# A nanobody interface with a Stutzerimonas head-tail adaptor protein

The starting design is a 124-residue nanobody (VHH) directed at a head-tail adaptor protein from Stutzerimonas. It has no well-defined position on the target, so no contacts can be assigned to it. All structures and binding outcomes here are computed, and none has been measured.

Target sequence: MRIGRRRHPMELQKLTRVSDGMGGWQEGWSTIATEWAAVDSVSGDEYFAAAQLQTLLSVKVTMPYRADLTTEWRLIYHGKQFNVKAILPTNDMSEMTLLCEVTAIK

Starting nanobody: QVQLQESGGGLVQAGGSLRLSCTVSGRTEDVLVLGWFRQAAGKGREFVAAMLLILDLTYHTDSVKGRFTISKDSAKNTMYLQMNSLKPEDTAVYYCAHDSTDRKIYRPESVDNWGQGTQVTVSS

Computed backbone of the complex, before any changes:
Amino acid sequence: MRIGRRRHPMELQKLTRVSDGMGGWQEGWSTIATEWAAVDSVSGDEYFAAAQLQTLLSVKVTMPYRADLTTEWRLIYHGKQFNVKAILPTNDMSEMTLLCEVTAIK
Amino acid sequence: QVQLQESGGGLVQAGGSLRLSCTVSGRTEDVLVLGWFRQAAGKGREFVAAMLLILDLTYHTDSVKGRFTISKDSAKNTMYLQMNSLKPEDTAVYYCAHDSTDRKIYRPESVDNWGQGTQVTVSS
Repeated sequence: MRIGRRRHPMELQKLTRVSDGMGGWQEGWSTIATEWAAVDSVSGDEYFAAAQLQTLLSVKVTMPYRADLTTEWRLIYHGKQFNVKAILPTNDMSEMTLLCEVTAIK
Repeated sequence: QVQLQESGGGLVQAGGSLRLSCTVSGRTEDVLVLGWFRQAAGKGREFVAAMLLILDLTYHTDSVKGRFTISKDSAKNTMYLQMNSLKPEDTAVYYCAHDSTDRKIYRPESVDNWGQGTQVTVSS
């Protein structure tokens, strides 16, 4: 039996408004947590994937369930950004699967 | 700039195997995806396989799935395409390609840079 995919430490980040110390605000990414996640590829020729994402680099990220994560968050791993497009909790709410697109950080 | 150099092409009988190599040089830290395309005579370039380098995730077009395997050797800055169970319809010039910013490497117009190509010919 093959053990599951290796888990990777993913930084979970939320876009927040932070004070610039001068009476104004600027947007910035704040790290909320680090979660150990399994990552798998999504086939680019699957009918469902072709209808929704139109990309080969869609990945499935599986991590422990957290209610606060939304599609406005991003994940960071090795200087790359994983944009959260969909969130699919498991039936027993023990884990969640994120459908993400991977990009260079802008 | 990133430079790509393919090798390993040749003539092989149907059912045979070949391993293509792509050596990557230059500003390799900027490369997000490495992949393979192929171009049969009189046709456009079509996607074959790719690897997202930071997680070693692989992607294959359906016609080669199960027969072709993409891998890498990071110490040698080299990507490989192991082609097994070759068919005459796999005959093409095979190109190494990279993408640093666009997540749609399966489209040739989204490729940042190409190698010069290596011919694979599969006889019946």

Residues are numbered sequentially along each chain, not by an antibody scheme. Target residues are always labelled as such, and all others belong to the nanobody. Each candidate is built on and compared with the template, the best design up to that point.

## The three binding loops

L32→F/L57→I, in CDR1 and CDR2, is predicted to be neutral. Both positions stay hydrophobic, one gaining a ring and the other a branch near the backbone. The nanobody's placement remains uncertain, and the template is unchanged.

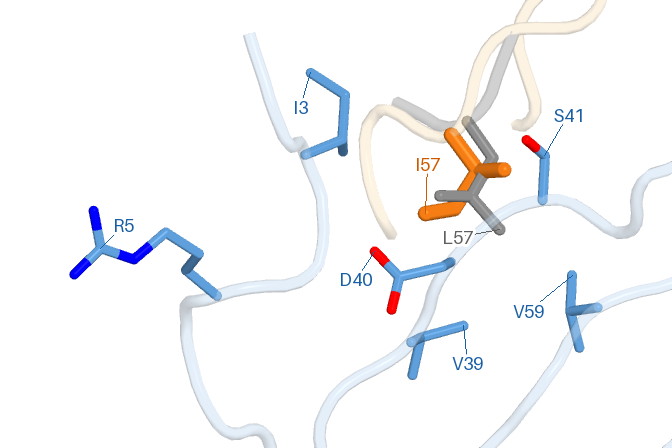
L57→I near target V39, D40, S41 and V59, with the old side chain in gray, the new one in orange and target residues in blue. The close-ups each come from a single predicted structure, whose polar contacts are dashed; some don't hold up in repeat predictions, and the text doesn't count them.

The CDR2 pair L55→N/Y59→V is predicted to be deleterious and is dropped. It makes one side chain polar and removes an aromatic ring from the other. Lost nonpolar surface may be the cause, but neither design docks reliably enough to tell.

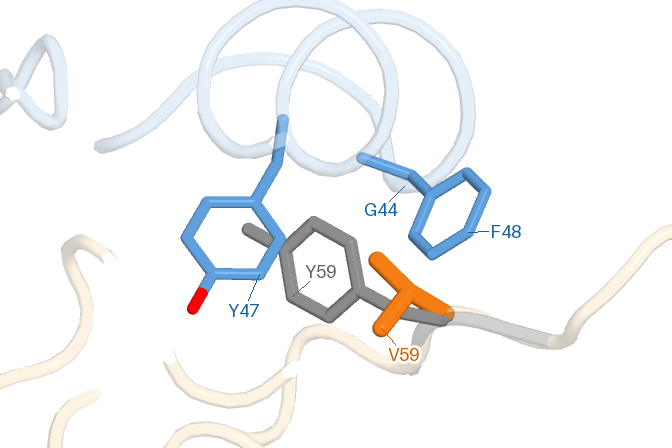
Y59→V near target G44, Y47 and F48, with the old binder superposed on the new pose.

L55→I/Y59→V/R107→N, which extends into CDR3, also has a deleterious predicted effect. Position 55 stays hydrophobic this time, so suspicion falls on the shared Y59→V, although it is never tested alone. Again there are no dependable contacts, and the starting design is retained.

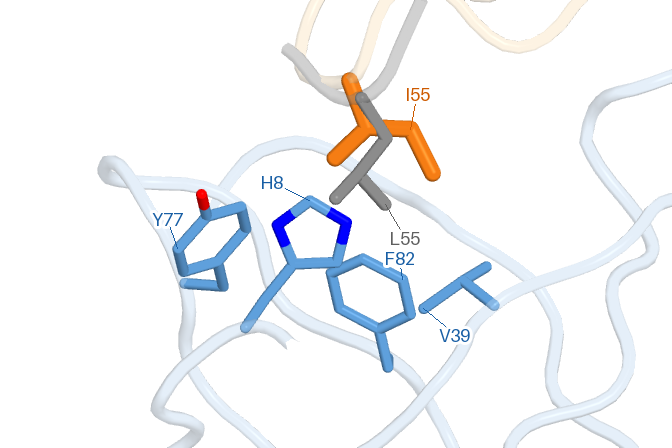
L55→I near target H8, V39, Y77 and F82.

For S100→D in CDR3, the prediction is neutral. The added carboxylate finds no consistent partner on the target, and the mutation is not adopted.

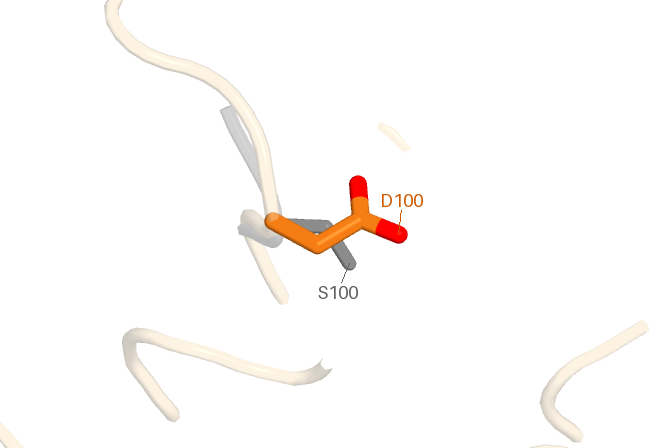
S100→D, with no target residue near enough to be drawn.

Y106→M, also in CDR3, is predicted to be beneficial. The nanobody now takes a defined position, with M106 against target L56 in an interface loop. A flexible, nonpolar methionine suits a leucine neighbour, though this contact does not explain why tyrosine fares worse in this background. The candidate becomes the template.

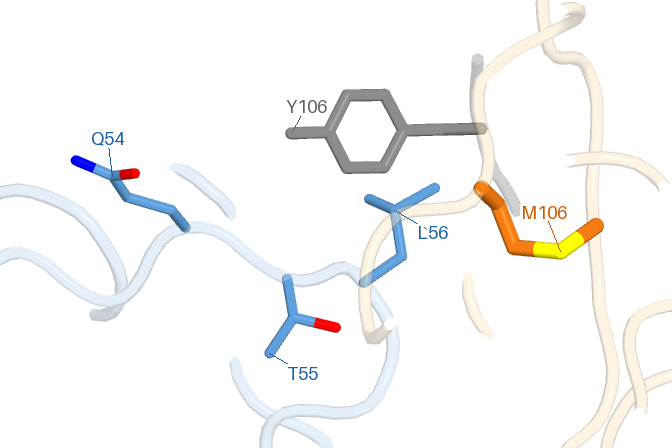
Y106→M beside target Q54, T55 and L56.

## Contacts around the target's 39–41 and 55–59 segments

On this template, L57→I alone is predicted to be deleterious. Nanobody L57 rests on the strand residues V39, D40, S41 and V59 of the target, whereas the isoleucine variant loses its defined placement. The two side chains are isomers, which suggests that shape matters here. The same mutation was part of a neutral pair earlier, when there was no settled interface to disturb. Leucine stays.

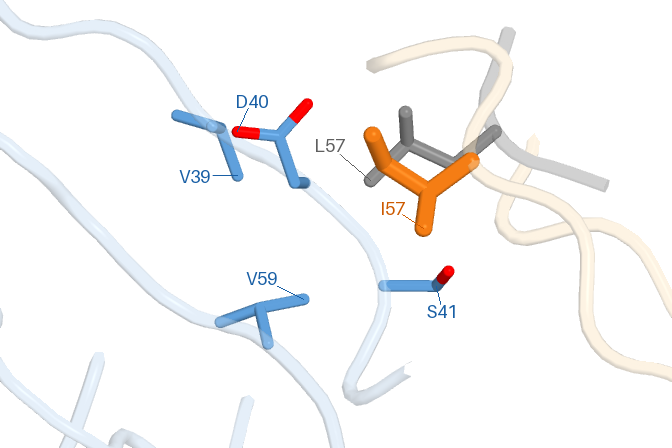
L57→I against target V39, D40, S41 and V59.

V33→N in CDR1 is predicted to be strongly deleterious and is discarded. V33 makes a hydrophobic contact with target L57, and with asparagine the docking becomes uncertain. A polar amide is probably a poor partner for that leucine, and it may also unsettle the nanobody's own loop.

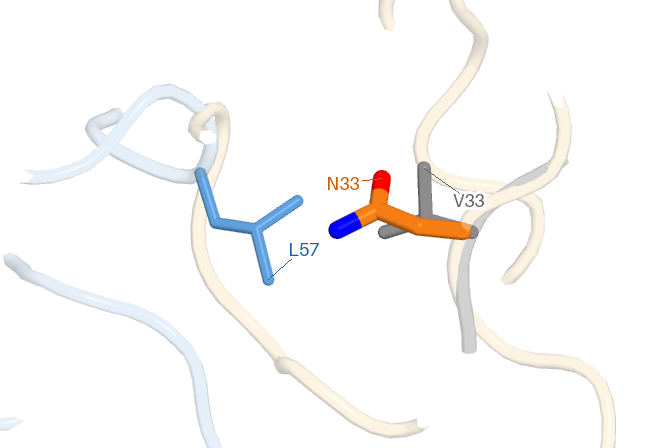
V33→N beside target L57, with the variant superposed on the earlier pose.

A strongly deleterious effect is also predicted for T58→Y/D102→W. In the template, the backbone of T58 in CDR2 hydrogen-bonds to target S41, and D102 in CDR3 forms a salt bridge with target K106. The variant has no reliable binding position. Two large aromatic groups may be hard to accommodate, but their effects cannot be separated, and neither is kept.

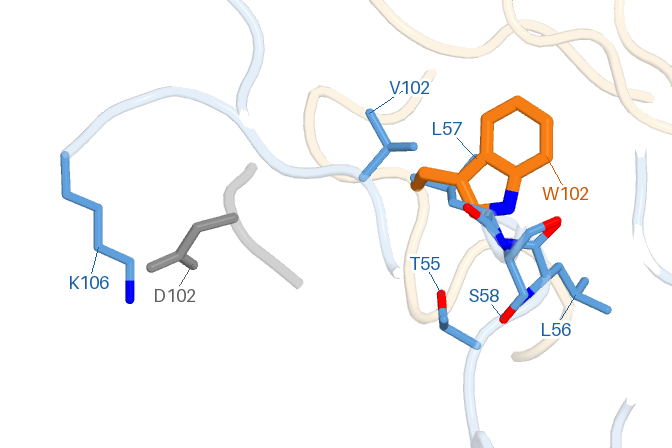
D102→W among target T55, L56, L57, S58, V102 and K106, with the variant superposed on the earlier pose.

L57→K/K104→F is predicted to be deleterious by a wide margin, leaving the template in place. It puts a charge where nanobody L57 meets the target's V39 and V59. It also removes the charge of K104, which lies against target T55 and forms a salt bridge with target E101. Either mismatch could account for the loss of a defined complex.

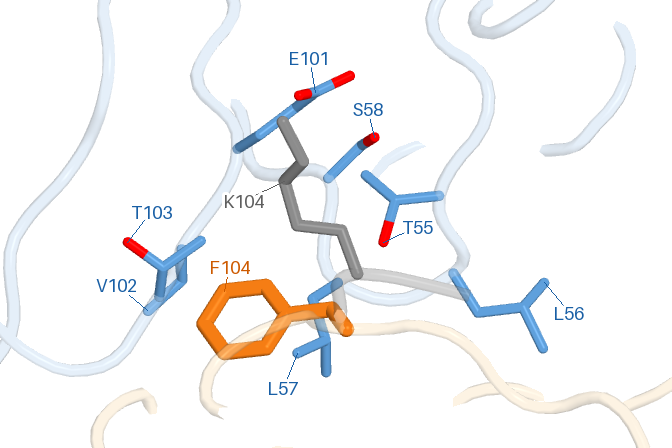
K104→F near target T55, L56, L57 and E101, with the variant superposed on the earlier pose.

## Contacts around target V102

The prediction for L52→F/L57→I/I105→L is strongly deleterious, and the candidate is set aside. In the template, L52 of CDR2 contacts target V102, while I105 only grazes target T55 and L56. The variant cannot be placed with confidence. Its penalty exceeds that of L57→I alone, so at least one of the other mutations appears to add to the cost.

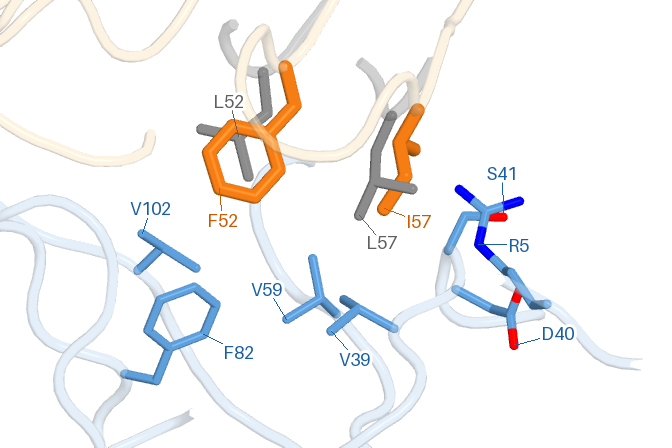
L57→I and L52→F near target V39, D40, S41, V59, F82 and V102.

L32→R/I105→L is likewise predicted to be strongly deleterious and is not retained. L32 lies against target L57, K80 and V102, and the variant loses this arrangement. Arginine would bring a positive charge next to a lysine and two hydrophobic side chains. That is a plausible cause, but I105→L also appears in the preceding candidate and may contribute.

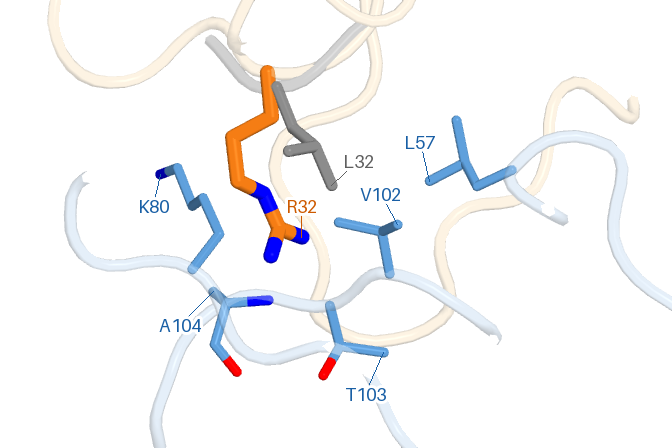
L32→R near target L57, K80, V102, T103 and A104, with the variant superposed on the earlier pose.

L32→A/L52→F is predicted to be deleterious, though less severely. Both leucines contact target V102 in the template. Shrinking one and enlarging the other leaves the docking unresolved, perhaps because the pair no longer fits around that valine. Neither mutation is carried forward.

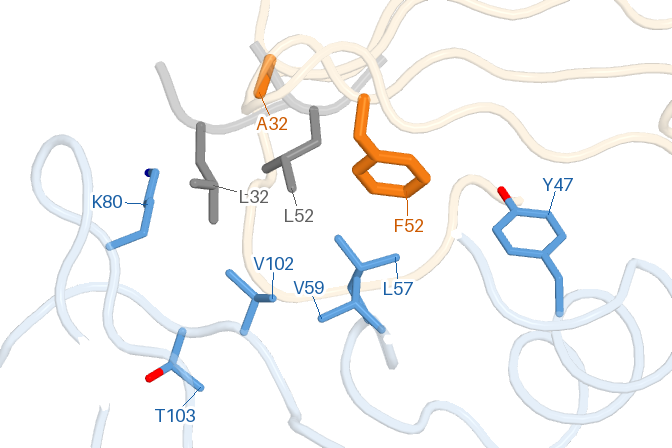
L52→F and L32→A near target L57, V59, K80, V102 and T103.

The CDR3 run S100→D/T101→S/D102→L is predicted to be beneficial and gives the new template. Previously, S100 and T101 had no persistent contacts, and D102 paired with target K106. Now D100 forms a backbone-to-backbone hydrogen bond with target A104, and S101 lightly brushes target V102 and T103. L102 gives up the salt bridge, but nestles against target L57 and S58 and bonds backbone to backbone with target V102.

The gain comes despite lost contacts between V33 and target L57 and between framework F47 and target L56. Main-chain pairing and a new hydrophobic contact probably outweigh these losses. No single mutation can take the credit, and S100→D alone was neutral in the starting design.

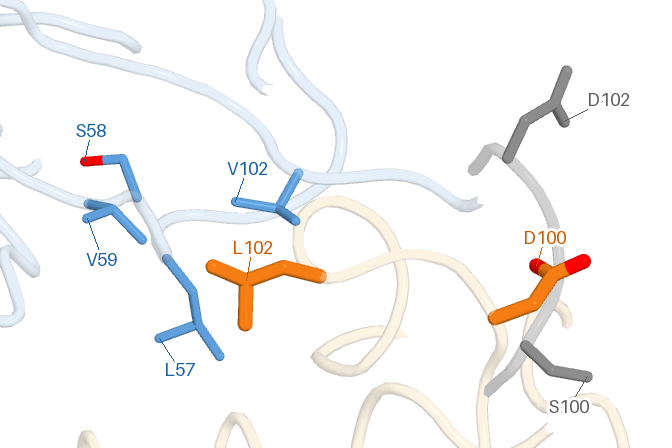
D102→L and S100→D with target L57, S58, V59 and V102, the old binder superposed on the new pose.

## The flanks at target K80 and L56

E29→D in CDR1 is predicted to be neutral. E29 makes only glancing contact with target K80, and the shorter aspartate has no lasting contact at all. The glutamate side chain seems to contribute little, but it remains in the template.

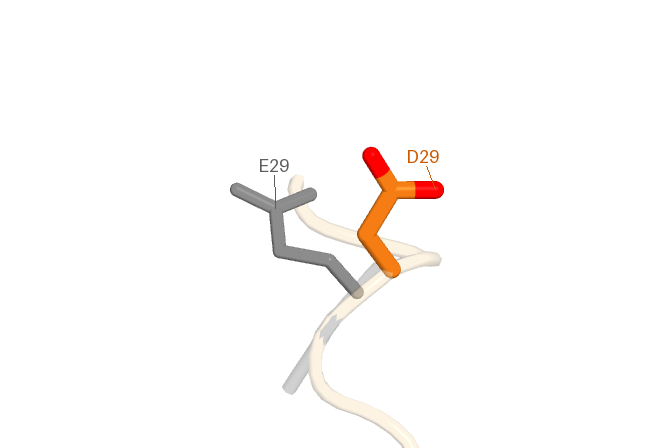
E29→D, with no target residue within drawing range.

Restoring the original tyrosine with M106→Y is predicted to be beneficial, and the mutation is adopted. Both side chains contact target L56 and L57, so the contacts alone do not explain the gain. The preference is the reverse of that in the starting design, suggesting that the better residue here depends on the neighbouring CDR3 sequence.

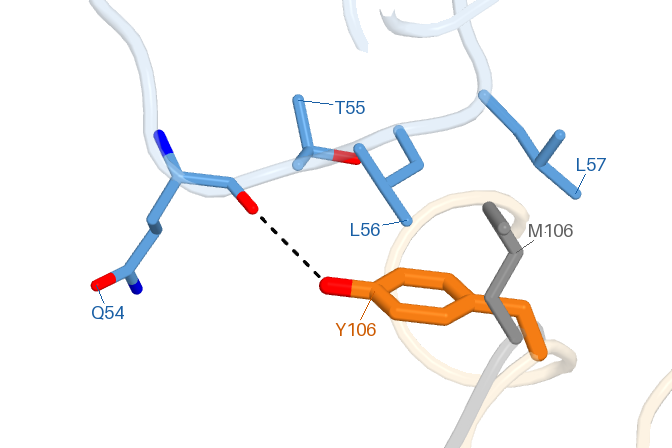
M106→Y beside target Q54, T55, L56 and L57.

L32→V/D99→S has a beneficial predicted effect and becomes the template. V32 keeps the leucine's contacts with target K80, V102 and T103 and adds target A104. Position 99 does not engage the target steadily as either residue. Elsewhere, D30 gains contact with target A104 and I54 with target H78, while R103 lies less closely against target E101. The compact valine may let CDR1 settle closer, although an indirect effect of removing the charge at 99 is also possible.

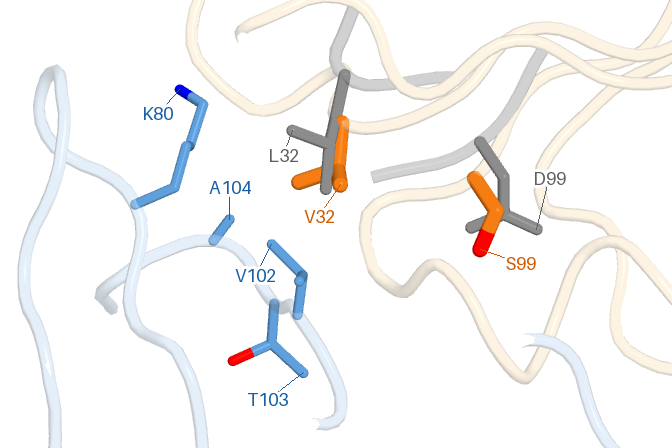
L32→V and D99→S, shown with target K80, V102, T103 and A104.

I54→D/R103→L/I105→Y is predicted to be strongly deleterious and is not adopted. I54 of CDR2 sits against target Y77, H78, K80 and F82. Aspartate keeps the contact with target H78 and forms a salt bridge with target K80, but leaves the tyrosine and phenylalanine. L103 still meets target L56 but cannot replace the arginine's salt bridge with target E101. Position 105 only skims target L57 either way. The new ion pair apparently fails to offset the lost packing and charge pairing, though the individual costs are unknown.

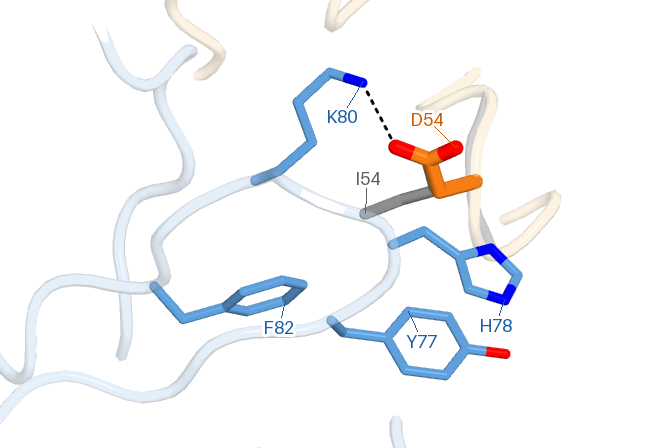
I54→D against target Y77, H78, K80 and F82.

## The assembled interface

The best design overall carries L32→V/D99→S/S100→D/T101→S/D102→L, with position 106 back at tyrosine. It is predicted to bind far better than the starting design, through a confidently modelled interface.

Final nanobody: QVQLQESGGGLVQAGGSLRLSCTVSGRTEDVVVLGWFRQAAGKGREFVAAMLLILDLTYHTDSVKGRFTISKDSAKNTMYLQMNSLKPEDTAVYYCAHSDSLRKIYRPESVDNWGQGTQVTVSS

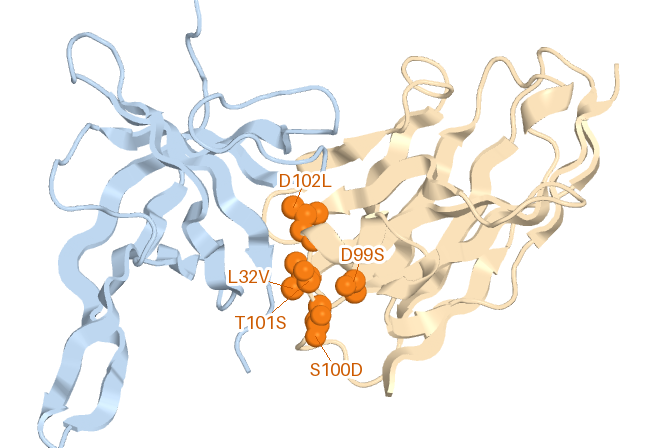
The final complex, with the target in pale blue, the nanobody in pale orange and side chains that differ from the start as orange spheres.

The predictions favor a largely hydrophobic CDR2 laid across the target's strands. I54 and L55 cover target Y77 and F82, L52 meets target V102, and L57 spans target V39 to S41 and V59. The backbone of T58 bonds to target S41, while Y59 lies along target S41, V42 and L57 and hydrogen-bonds to the backbone of target S58. Among these positions, only the preference for leucine over isoleucine at 57 is tested in isolation.

In CDR1, the modelled interface favors a compact hydrophobic residue at 32, beside target V102 to A104, and valine over asparagine at 33. CDR3 does best with main-chain hydrogen bonds from positions 100 and 102 to target A104 and V102. Target L57 draws nonpolar side chains, namely L102, Y106 and framework F47. Charge is useful where it has a partner: in the final model, D100 pairs with target K106 and R103 with target E101. Framework D62 remains near the like-charged target D45, an untested possible liability.

The predictions disfavor candidates that put charged or polar groups at 32, 33, 54, 55 or 57, add aromatic bulk at 52, 58 or 102, or remove the ring at 59. Most of these warnings rest on combined mutations, and the reversal at 106 shows that a predicted preference can change once neighbouring residues do.